Engineer: The target is cell division protein ZapB from Clostridiaceae: MIKVCEKEKLIEELQKVKHRIQILDMIEERLLKMRELAVKAAEYELSKLERDEIGRSIQQLQQEIMLLEKENTEVQ

The starting antibody Fv has a heavy chain (HC) and a light chain (LC), each numbered sequentially: VH: EVQLVESGGGLVQPGGSLRLSCAASGFTIEDFHMHWVRQAPGKGLEWVAYIDPSGDKTDYADSVKGRFTISADTSKNTAYLQMNSLRAEDTAVYYCSRFLTYPILLPDGFYWGQGTLVTVSS VL: DIQMTQSPSSLSASVGDRVTITCRASQAIDDRLAWYQQKPGKAPKLLIYAASNLHSGVPSRFSGSGSGTDFTLTISSLQPEDFATYYCQSLQRRTTFGQGTKVEIK

Modelled complex:
């Protein structure tokens, strides 16, 4: 009976760790996309419209990362 | 509804000058790179000049550098090509074109005008 | 400047044939390549952008592939209206074009 209760607590902790890993993966994905866009903006000779669209995309990714970071701290 | 209309072509003697215009409608030229591309009779496409009106940056093919000047008037939404010291080898149809260097980001970015013929002959 | 080398310079093919045109860039350009069709007396018409993306309104028999330096335009089943000259273009500030491939229908 004590061993079964301890198993259930370990399963709950594994689920929390799994969720945090998923959040960190989502953050990493967005950071890699931001790096790609920044490299393209520096490397490609872009029009004003292309540069403006990259800027908006980076701002959106930054906002998404901020929300994911908030979610990750709340899981802890 | 995006249109590029070239004008100003014609017959000119060697050493003469012409100014080509590219009137744009359906978009703001400040947002894009504008290009001139030419095609000699029976020959392929040759890039001539580029302008980024937002930063007033220009570049030219080596064959025309020092003789041609690209410019833009954003208030008239029009690009220009001033051609000086014209030579027989400048004889071509001159196209105005808009295209993107990162088109996967903005796929609707490619347009060509109808072309204007420049003939340099004695 | 980036040089674009097309091959072949010309070809003859029958209606229904599969036609392949290649373009090689002198330096890697990622996927920054466009394909055009041009008929006599007309401006070039965009077929493919970003190496493999079919432009709106272009028949699905046209396709593009490649990345880096080696690119291919394929017409899966040649039609009579495909008689034209085809050009590749590097998508850069100092853009360059291949010399063209003339496709003639037998």
């Amino acid at each position: 009976m004590i061993k079964v209760c301890e198993k259930e607590k370990l399963i709950e902790e594994l689920q929390k760790v799994k969720h945090r890993i998923q959040i960190l993966d989502m953050i990493e994905e967005r950071l890699l996309k931001m790096r790609e866009l920044a490299v393209k903006a520096a490397e490609y000779e872009l029009s004003k419209l292309e540069r403006d669209e990259i800027g908006r995309s980076i701002q959106q990714l930054q906002q998404e990362i901020m929300l994911l970071e908030k979610e990750n701290t709340e899981v802890q | 509804e995006v249109q590029l209309v070239e004008s100003g072509g014609g017959l000119v003697q060697p050493g003469g000058s012409l100014r080509l215009s590219c009137a744009a409608s359906g978009f703001t030229i400040e947002d894009f790179h504008m290009h001139w591309v030419r095609q000699a009779p029976g020959k392929g496409l040759e890039w001539v000049a580029y302008i980024d009106p937002s930063g007033d940056k220009t570049d030219y093919a080596d064959s025309v550098k020092g003789r041609f000047t690209i410019s833009a008037d954003t208030s008239k939404n029009t690009a220009y090509l001033q051609m000086n010291s014209l030579r027989a080898e400048d004889t071509a149809v001159y196209y105005c074109s808009r295209f993107l260097t990162y088109p996967i980001l903005l796929p609707d970015g490619f347009y060509w005008g109808q072309g204007t013929l420049v003939t340099v002959s004695s | 400047d980036i040089q674009m080398t097309q091959s072949p310079s010309s070809l003859s093919a029958s209606v229904g044939d599969r036609v392949t045109i290649t373009c090689r860039a002198s330096q890697a350009i990622d996927d920054r390549l466009a394909w055009y069709q041009q008929k006599p007396g007309k401006a070039p018409k965009l077929l493919i952008y970003a190496a493999s993306n079919l432009h709106s309104g272009v028949p699905s028999r046209f396709s593009g592939s490649g990345s880096g330096t080696d690119f291919t335009l394929t017409i899966s089943s040649l039609q009579p209206e495909d008689f034209a000259t085809y050009y590749c273009q590097s998508l850069q500030r100092r853009t360059t074009f291949g010399q063209g491939t003339k496709v003639e229908i037998k």

Analyst: Every gain, loss or unchanged result here, like every structure, is estimated by computation rather than measured.

Engineer: What does HC G55E, in CDR-H2, do in the first trial?

Analyst: The predicted effect is positive. The glycine has no consistent contact with the target, whereas glutamate reaches target R51 and forms a salt bridge. Giving that positive charge a partner probably explains the gain. HC G55E enters the parent sequence, the best design so far, on which the next trial builds.

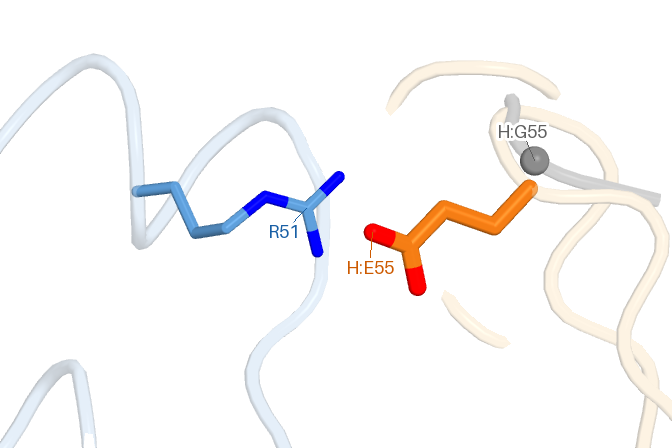
HC G55E beside target R51, with the old side chain in gray, the new one in orange and the target residue in blue. Each close-up shows one of several predicted models, with close polar atoms joined by dashes; the text goes by what most predictions agree on, which may be fewer bonds.

Engineer: How about HC E30I in CDR-H1 together with HC L106K in CDR-H3?

Analyst: The pair scores about level with the parent sequence, which stays as it is. HC position 30 only grazes target K48 with either side chain. HC K106 keeps the leucine's contact with target L49 but loses the one with E53, while HC T101 picks up target Y44. Both positions seem tolerant, though opposing effects could be cancelling.

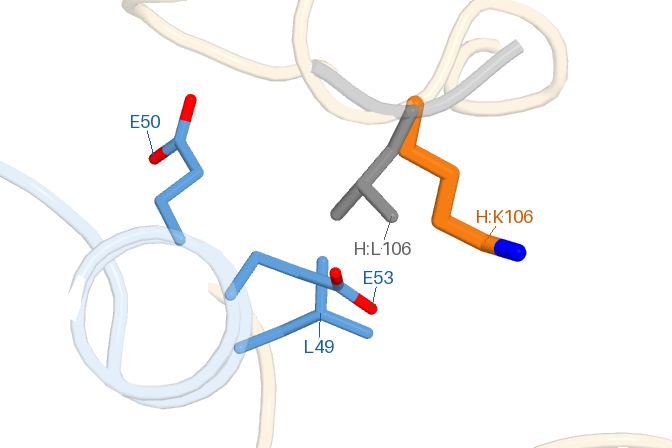
HC L106K with target L49, E50 and E53.

Engineer: And HC S54D in CDR-H2 with HC L100R in CDR-H3?

Analyst: That design is predicted to bind worse and is dropped. HC D54 turns a hydrogen bond with target R51 into a salt bridge, and HC R100 trades packing against target E50 for a salt bridge with E53. However, HC H33 and T101 lose their hydrogen bonds to the backbone of target L46 and E45, and HC D52 loses its salt bridge with target R51. The new charge pairs may cost more than they bring, but the trial cannot separate the two mutations.

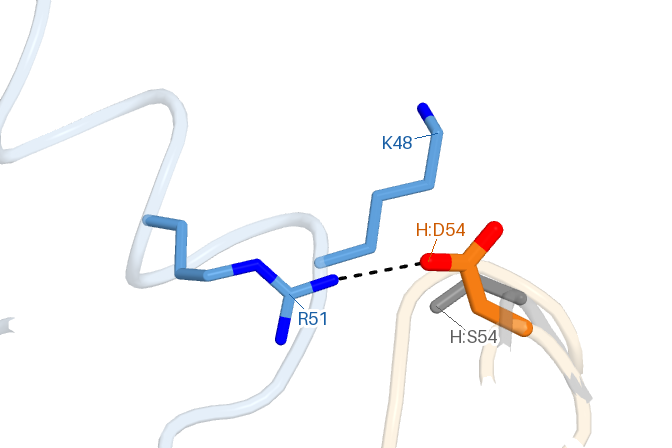
HC S54D with target K48 and R51.

Engineer: What happens with HC T101D, in CDR-H3?

Analyst: It is expected to hurt, so threonine stays. Threonine hydrogen-bonds to the backbone of target E45 and to target E50. Aspartate keeps only the bond from its own backbone to E50. HC H33 gains a bond to the backbone of target S47, but HC Y102 loses target I54. A likely reason is that aspartate cannot donate a hydrogen bond as a hydroxyl does, and brings negative charge to an acidic patch.

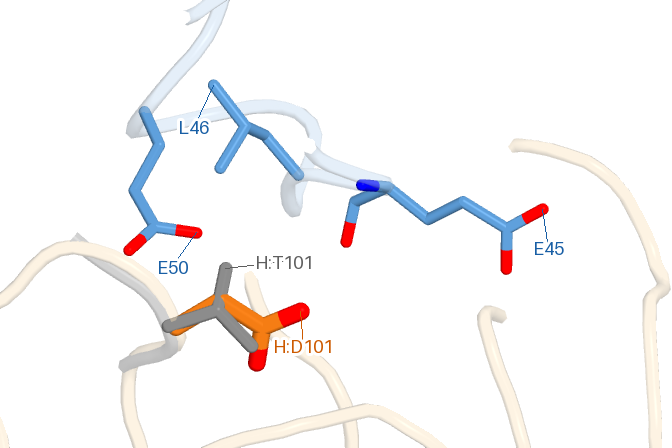
HC T101D with target E45, L46 and E50.

Engineer: Next door, what does HC L100P do?

Analyst: It gives a predicted gain and joins the parent sequence. Leucine rests against target E50, which proline hardly reaches. HC Y102 gains contact with target L46, but the bond from HC H33 to that residue's backbone goes, as does the salt bridge from HC D52 to target R51. LC D30 also comes near the similarly charged target E43. These contacts do not readily explain the gain; proline may hold the loop in a useful shape.

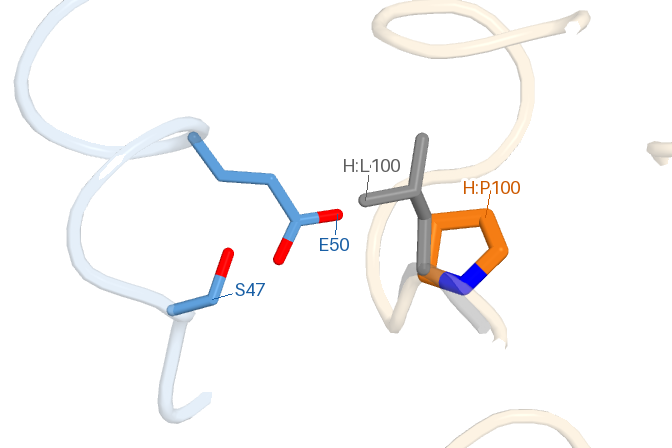
HC L100P with target S47 and E50.

Engineer: How does HC Y102A, in the same loop, fare?

Analyst: The predicted loss is large, and tyrosine is retained. Its ring lies against target K40, Y44, L46 and I54. Alanine keeps only target Y44 and the backbone hydrogen bond to E50. Nearby, HC T101 loses its side-chain bond to target E50, and HC L105 comes away from target E50 and E53. The ring appears both to cover the target surface and to support its neighbours.

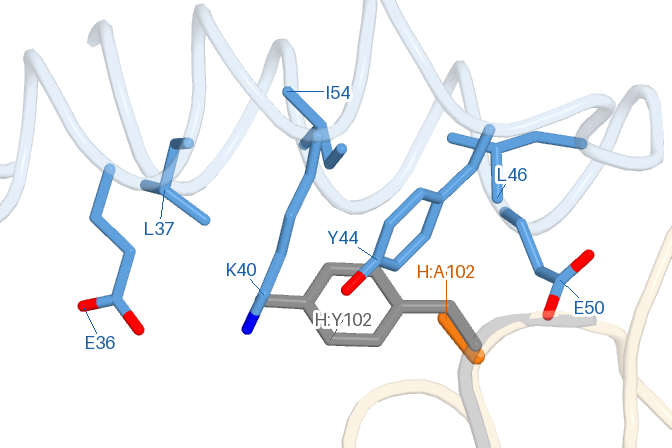
HC Y102A with target residues including K40, Y44, L46 and I54.

Engineer: What about HC Y102L combined with HC L105D, both in CDR-H3?

Analyst: This scores far below the parent sequence and is set aside. The variant cannot be placed reliably on the target, so its contacts are unknown. It removes the ring and puts a negative charge where HC L105 lies against target E50, E53 and I54. Lost packing and repulsion from those glutamates are both plausible causes.

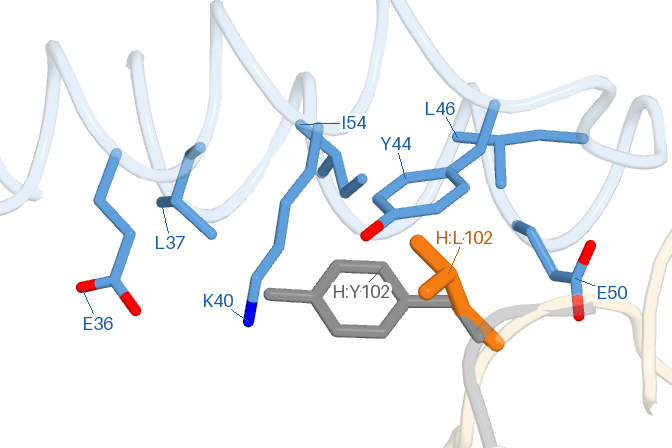
HC Y102L with target residues including K40, Y44, L46 and I54.

Engineer: Back in CDR-H2, what is the effect of HC S54A?

Analyst: The prediction is essentially unchanged, and serine stays. Alanine still sits against target K48 but gives up the hydrogen bond to R51, while HC D31 gains contact with target L49. The serine hydroxyl therefore looks dispensable.

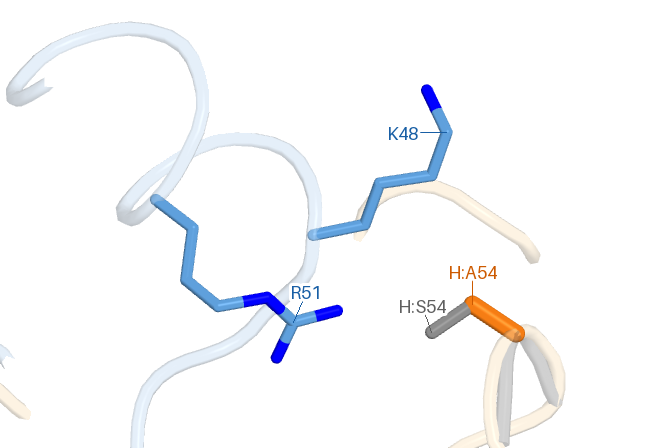
HC S54A with target K48 and R51.

Engineer: And HC P100R on its own?

Analyst: It is predicted to bind far worse, so proline remains. Where proline only brushes target E50, arginine forms a salt bridge with target E53, and LC D30 is no longer close to target E43. Both changes look favorable, so the contacts do not explain the loss. Both trials with arginine here lose ground, which suggests that its bulk or its effect on loop shape outweighs the salt bridge.

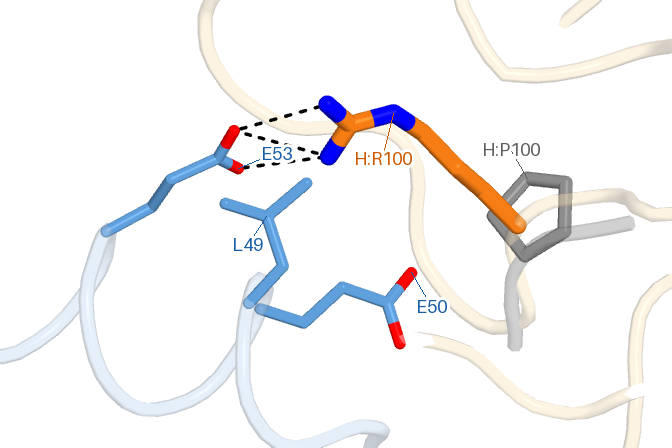
HC P100R with target L49, E50 and E53.

Engineer: What comes of HC T101L together with LC R32K in CDR-L1?

Analyst: The predicted effect is negative, and neither is kept. HC L101 retains the backbone hydrogen bond to target E50 but has no hydroxyl for the side-chain bond. LC K32 lies against target Y44 as the arginine does, and LC D30 moves clear of target E43. The missing hydroxyl is the likelier cause, in line with HC T101D, although this trial does not isolate it.

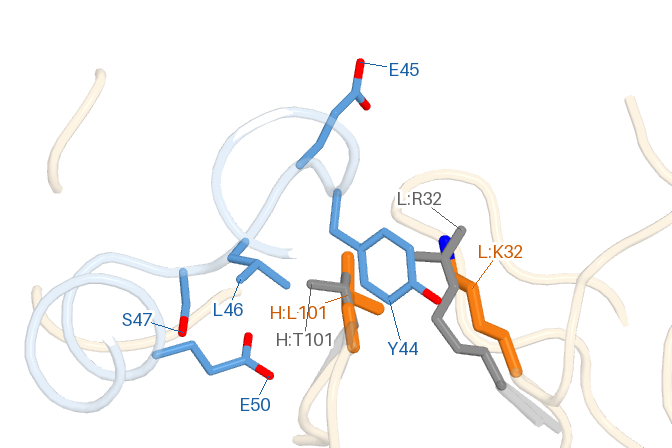
HC T101L and LC R32K with target Y44, E45, L46, S47 and E50.

Engineer: How does HC L106M compare?

Analyst: It comes out about even, so the parent sequence keeps leucine. Both side chains lie against target L49 and E50. Since lysine also reaches L49 in the earlier neutral pair, a long aliphatic stretch may be enough here.

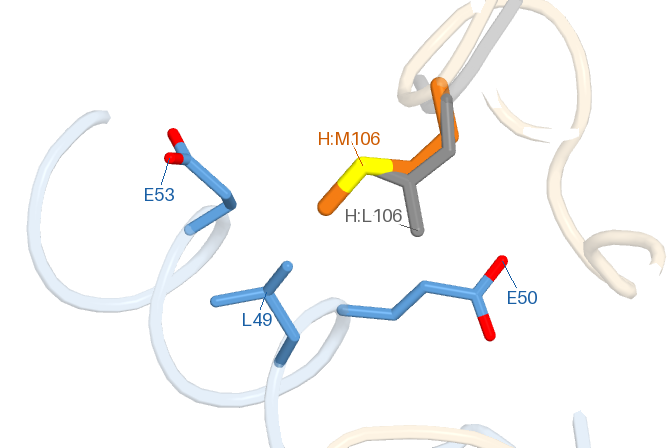
HC L106M with target L49, E50 and E53.

Engineer: What does HC S54R do?

Analyst: It brings a large predicted loss and is discarded. No dependable bound arrangement emerges, so there are no new contacts to read. Serine sits against target K48 and bonds to R51, and a bulky positive side chain would plausibly crowd and repel both. That fits the tolerance for small, neutral alanine.

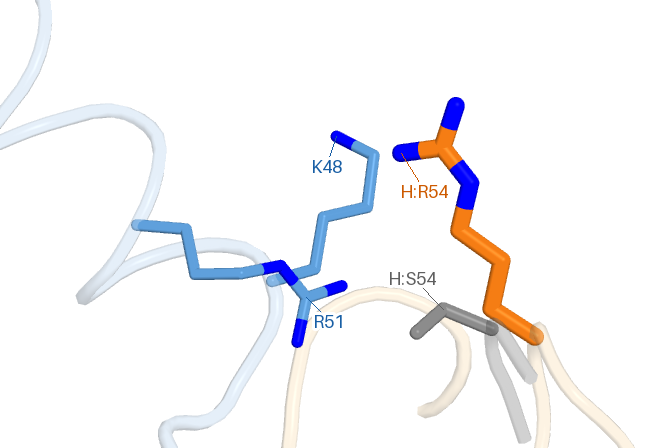
HC S54R, laid onto the earlier design's pose, with target K48 and R51.

Engineer: And HC Y102E?

Analyst: This is expected to hurt greatly, so tyrosine stays. Glutamate keeps the backbone bond to target E50 and the contact with K40, where it adds a salt bridge, but loses target Y44, L46 and I54. HC T101 loses its side-chain bond to target E50, and HC L105 loses target E53. New contacts from HC H33 and T101 to target L46, and a bond from LC R32 to target Y44, do not compensate. Broad packing seems more valuable here than a charge pair.

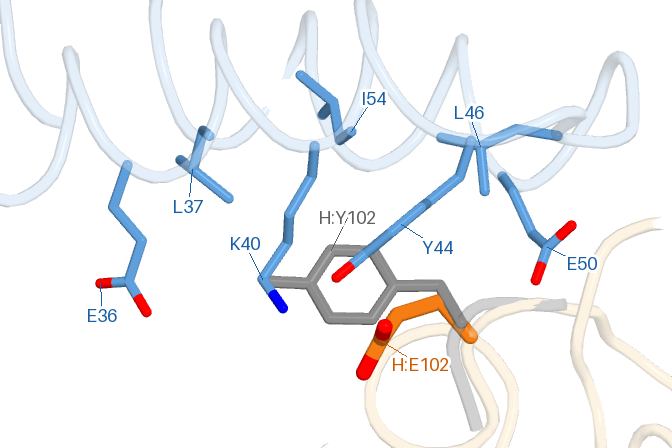
HC Y102E with target residues including K40, Y44, L46 and I54.

Engineer: What about HC F32I in CDR-H1 with LC R93T in CDR-L3?

Analyst: The pair scores above the parent sequence, and both mutations are carried forward. HC I32 lies against target L49, as phenylalanine does. LC R93 touches target E45 but puts its positive charge near target R51; threonine keeps the E45 contact, adds a hydrogen bond to it and removes that charge. HC D31 also gains a backbone-to-backbone bond with target K48, and HC Y102 reaches target L37. Relief of repulsion may contribute, but neither mutation can be credited alone.

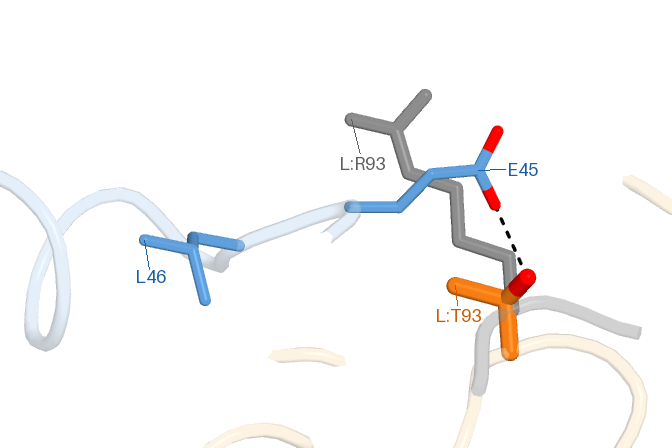
LC R93T with target E45 and L46.

Engineer: How do HC T101S and HC Y102P fare together?

Analyst: The predicted effect is strongly negative, and the parent sequence stands. The variant's placement is too uncertain to assign contacts. Serine retains a hydroxyl, but proline removes both the aromatic ring and the backbone NH that can bond to target E50. That makes proline the stronger suspect, though only by inference.

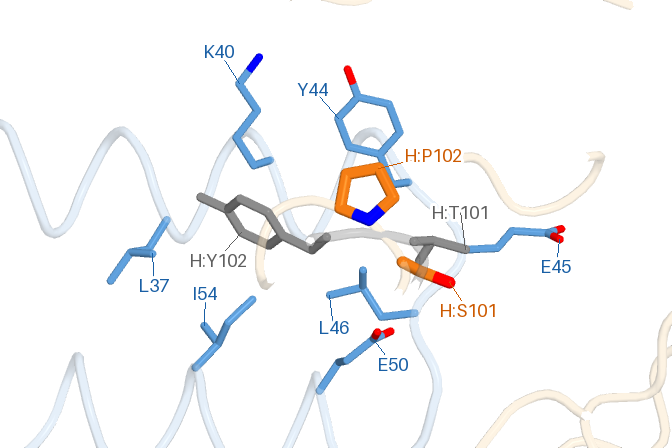
HC Y102P and HC T101S with target residues including Y44, E45, L46 and E50.

Engineer: What happens with HC T101R?

Analyst: It is predicted to bind far worse and is not adopted. Arginine keeps the backbone bond to target E50 but loses threonine's side-chain bonds to E50 and the E45 backbone. HC D31 and H33 also lose hydrogen bonds to target S47, and HC H33 comes off target L46. Although its charge complements the nearby glutamates, arginine is probably too large for a site that suits a small hydrogen-bond donor.

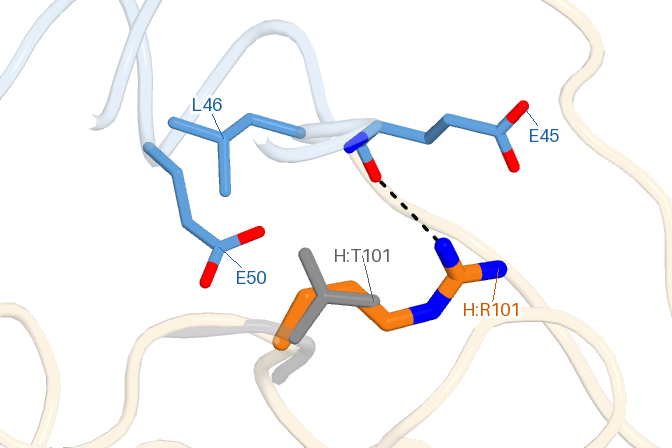
HC T101R with target E45, L46 and E50.

Engineer: Which design is best overall?

Analyst: The one carrying HC F32I, HC G55E, HC L100P and LC R93T. It is predicted to bind far better than the start, with moderate confidence in the modelled interface. Its sequence is: VH: EVQLVESGGGLVQPGGSLRLSCAASGFTIEDIHMHWVRQAPGKGLEWVAYIDPSEDKTDYADSVKGRFTISADTSKNTAYLQMNSLRAEDTAVYYCSRFPTYPILLPDGFYWGQGTLVTVSS VL: DIQMTQSPSSLSASVGDRVTITCRASQAIDDRLAWYQQKPGKAPKLLIYAASNLHSGVPSRFSGSGSGTDFTLTISSLQPEDFATYYCQSLQTRTTFGQGTKVEIK

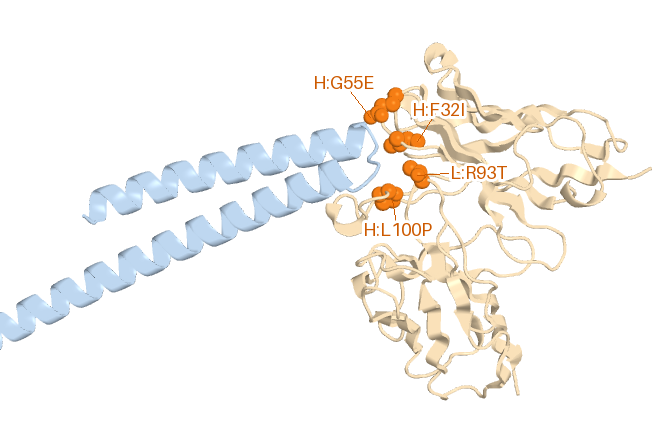
The whole final complex, with the target in pale blue, the binder in pale orange and side chains that differ from the start as orange spheres.

Engineer: So what does this target want from a binder?

Analyst: The predictions favor a CDR-H3 that fits against the target's Y44 to S47 loop and the helices on either side. That means a large aromatic at HC 102 to span target L37, K40, Y44, L46 and I54, threonine at HC 101 to bond with target E45 and E50, and proline at HC 100, perhaps for shape. HC L105 and L106 add packing, with some freedom at 106.

Around target K48 and R51, they favor an acid at HC 55 and a small residue at HC 54, while HC D31, never mutated here, bonds along target S47 to L49. Isoleucine at HC 32 and threonine at LC 93 are favored as a pair.

They argue against arginine at HC 54, 100 or 101, and against giving up the HC T101 hydroxyl or the HC Y102 ring. A new salt bridge is expected to help where it adds to an unused position, as at HC 55, but does not make up for replacing a residue that already fits.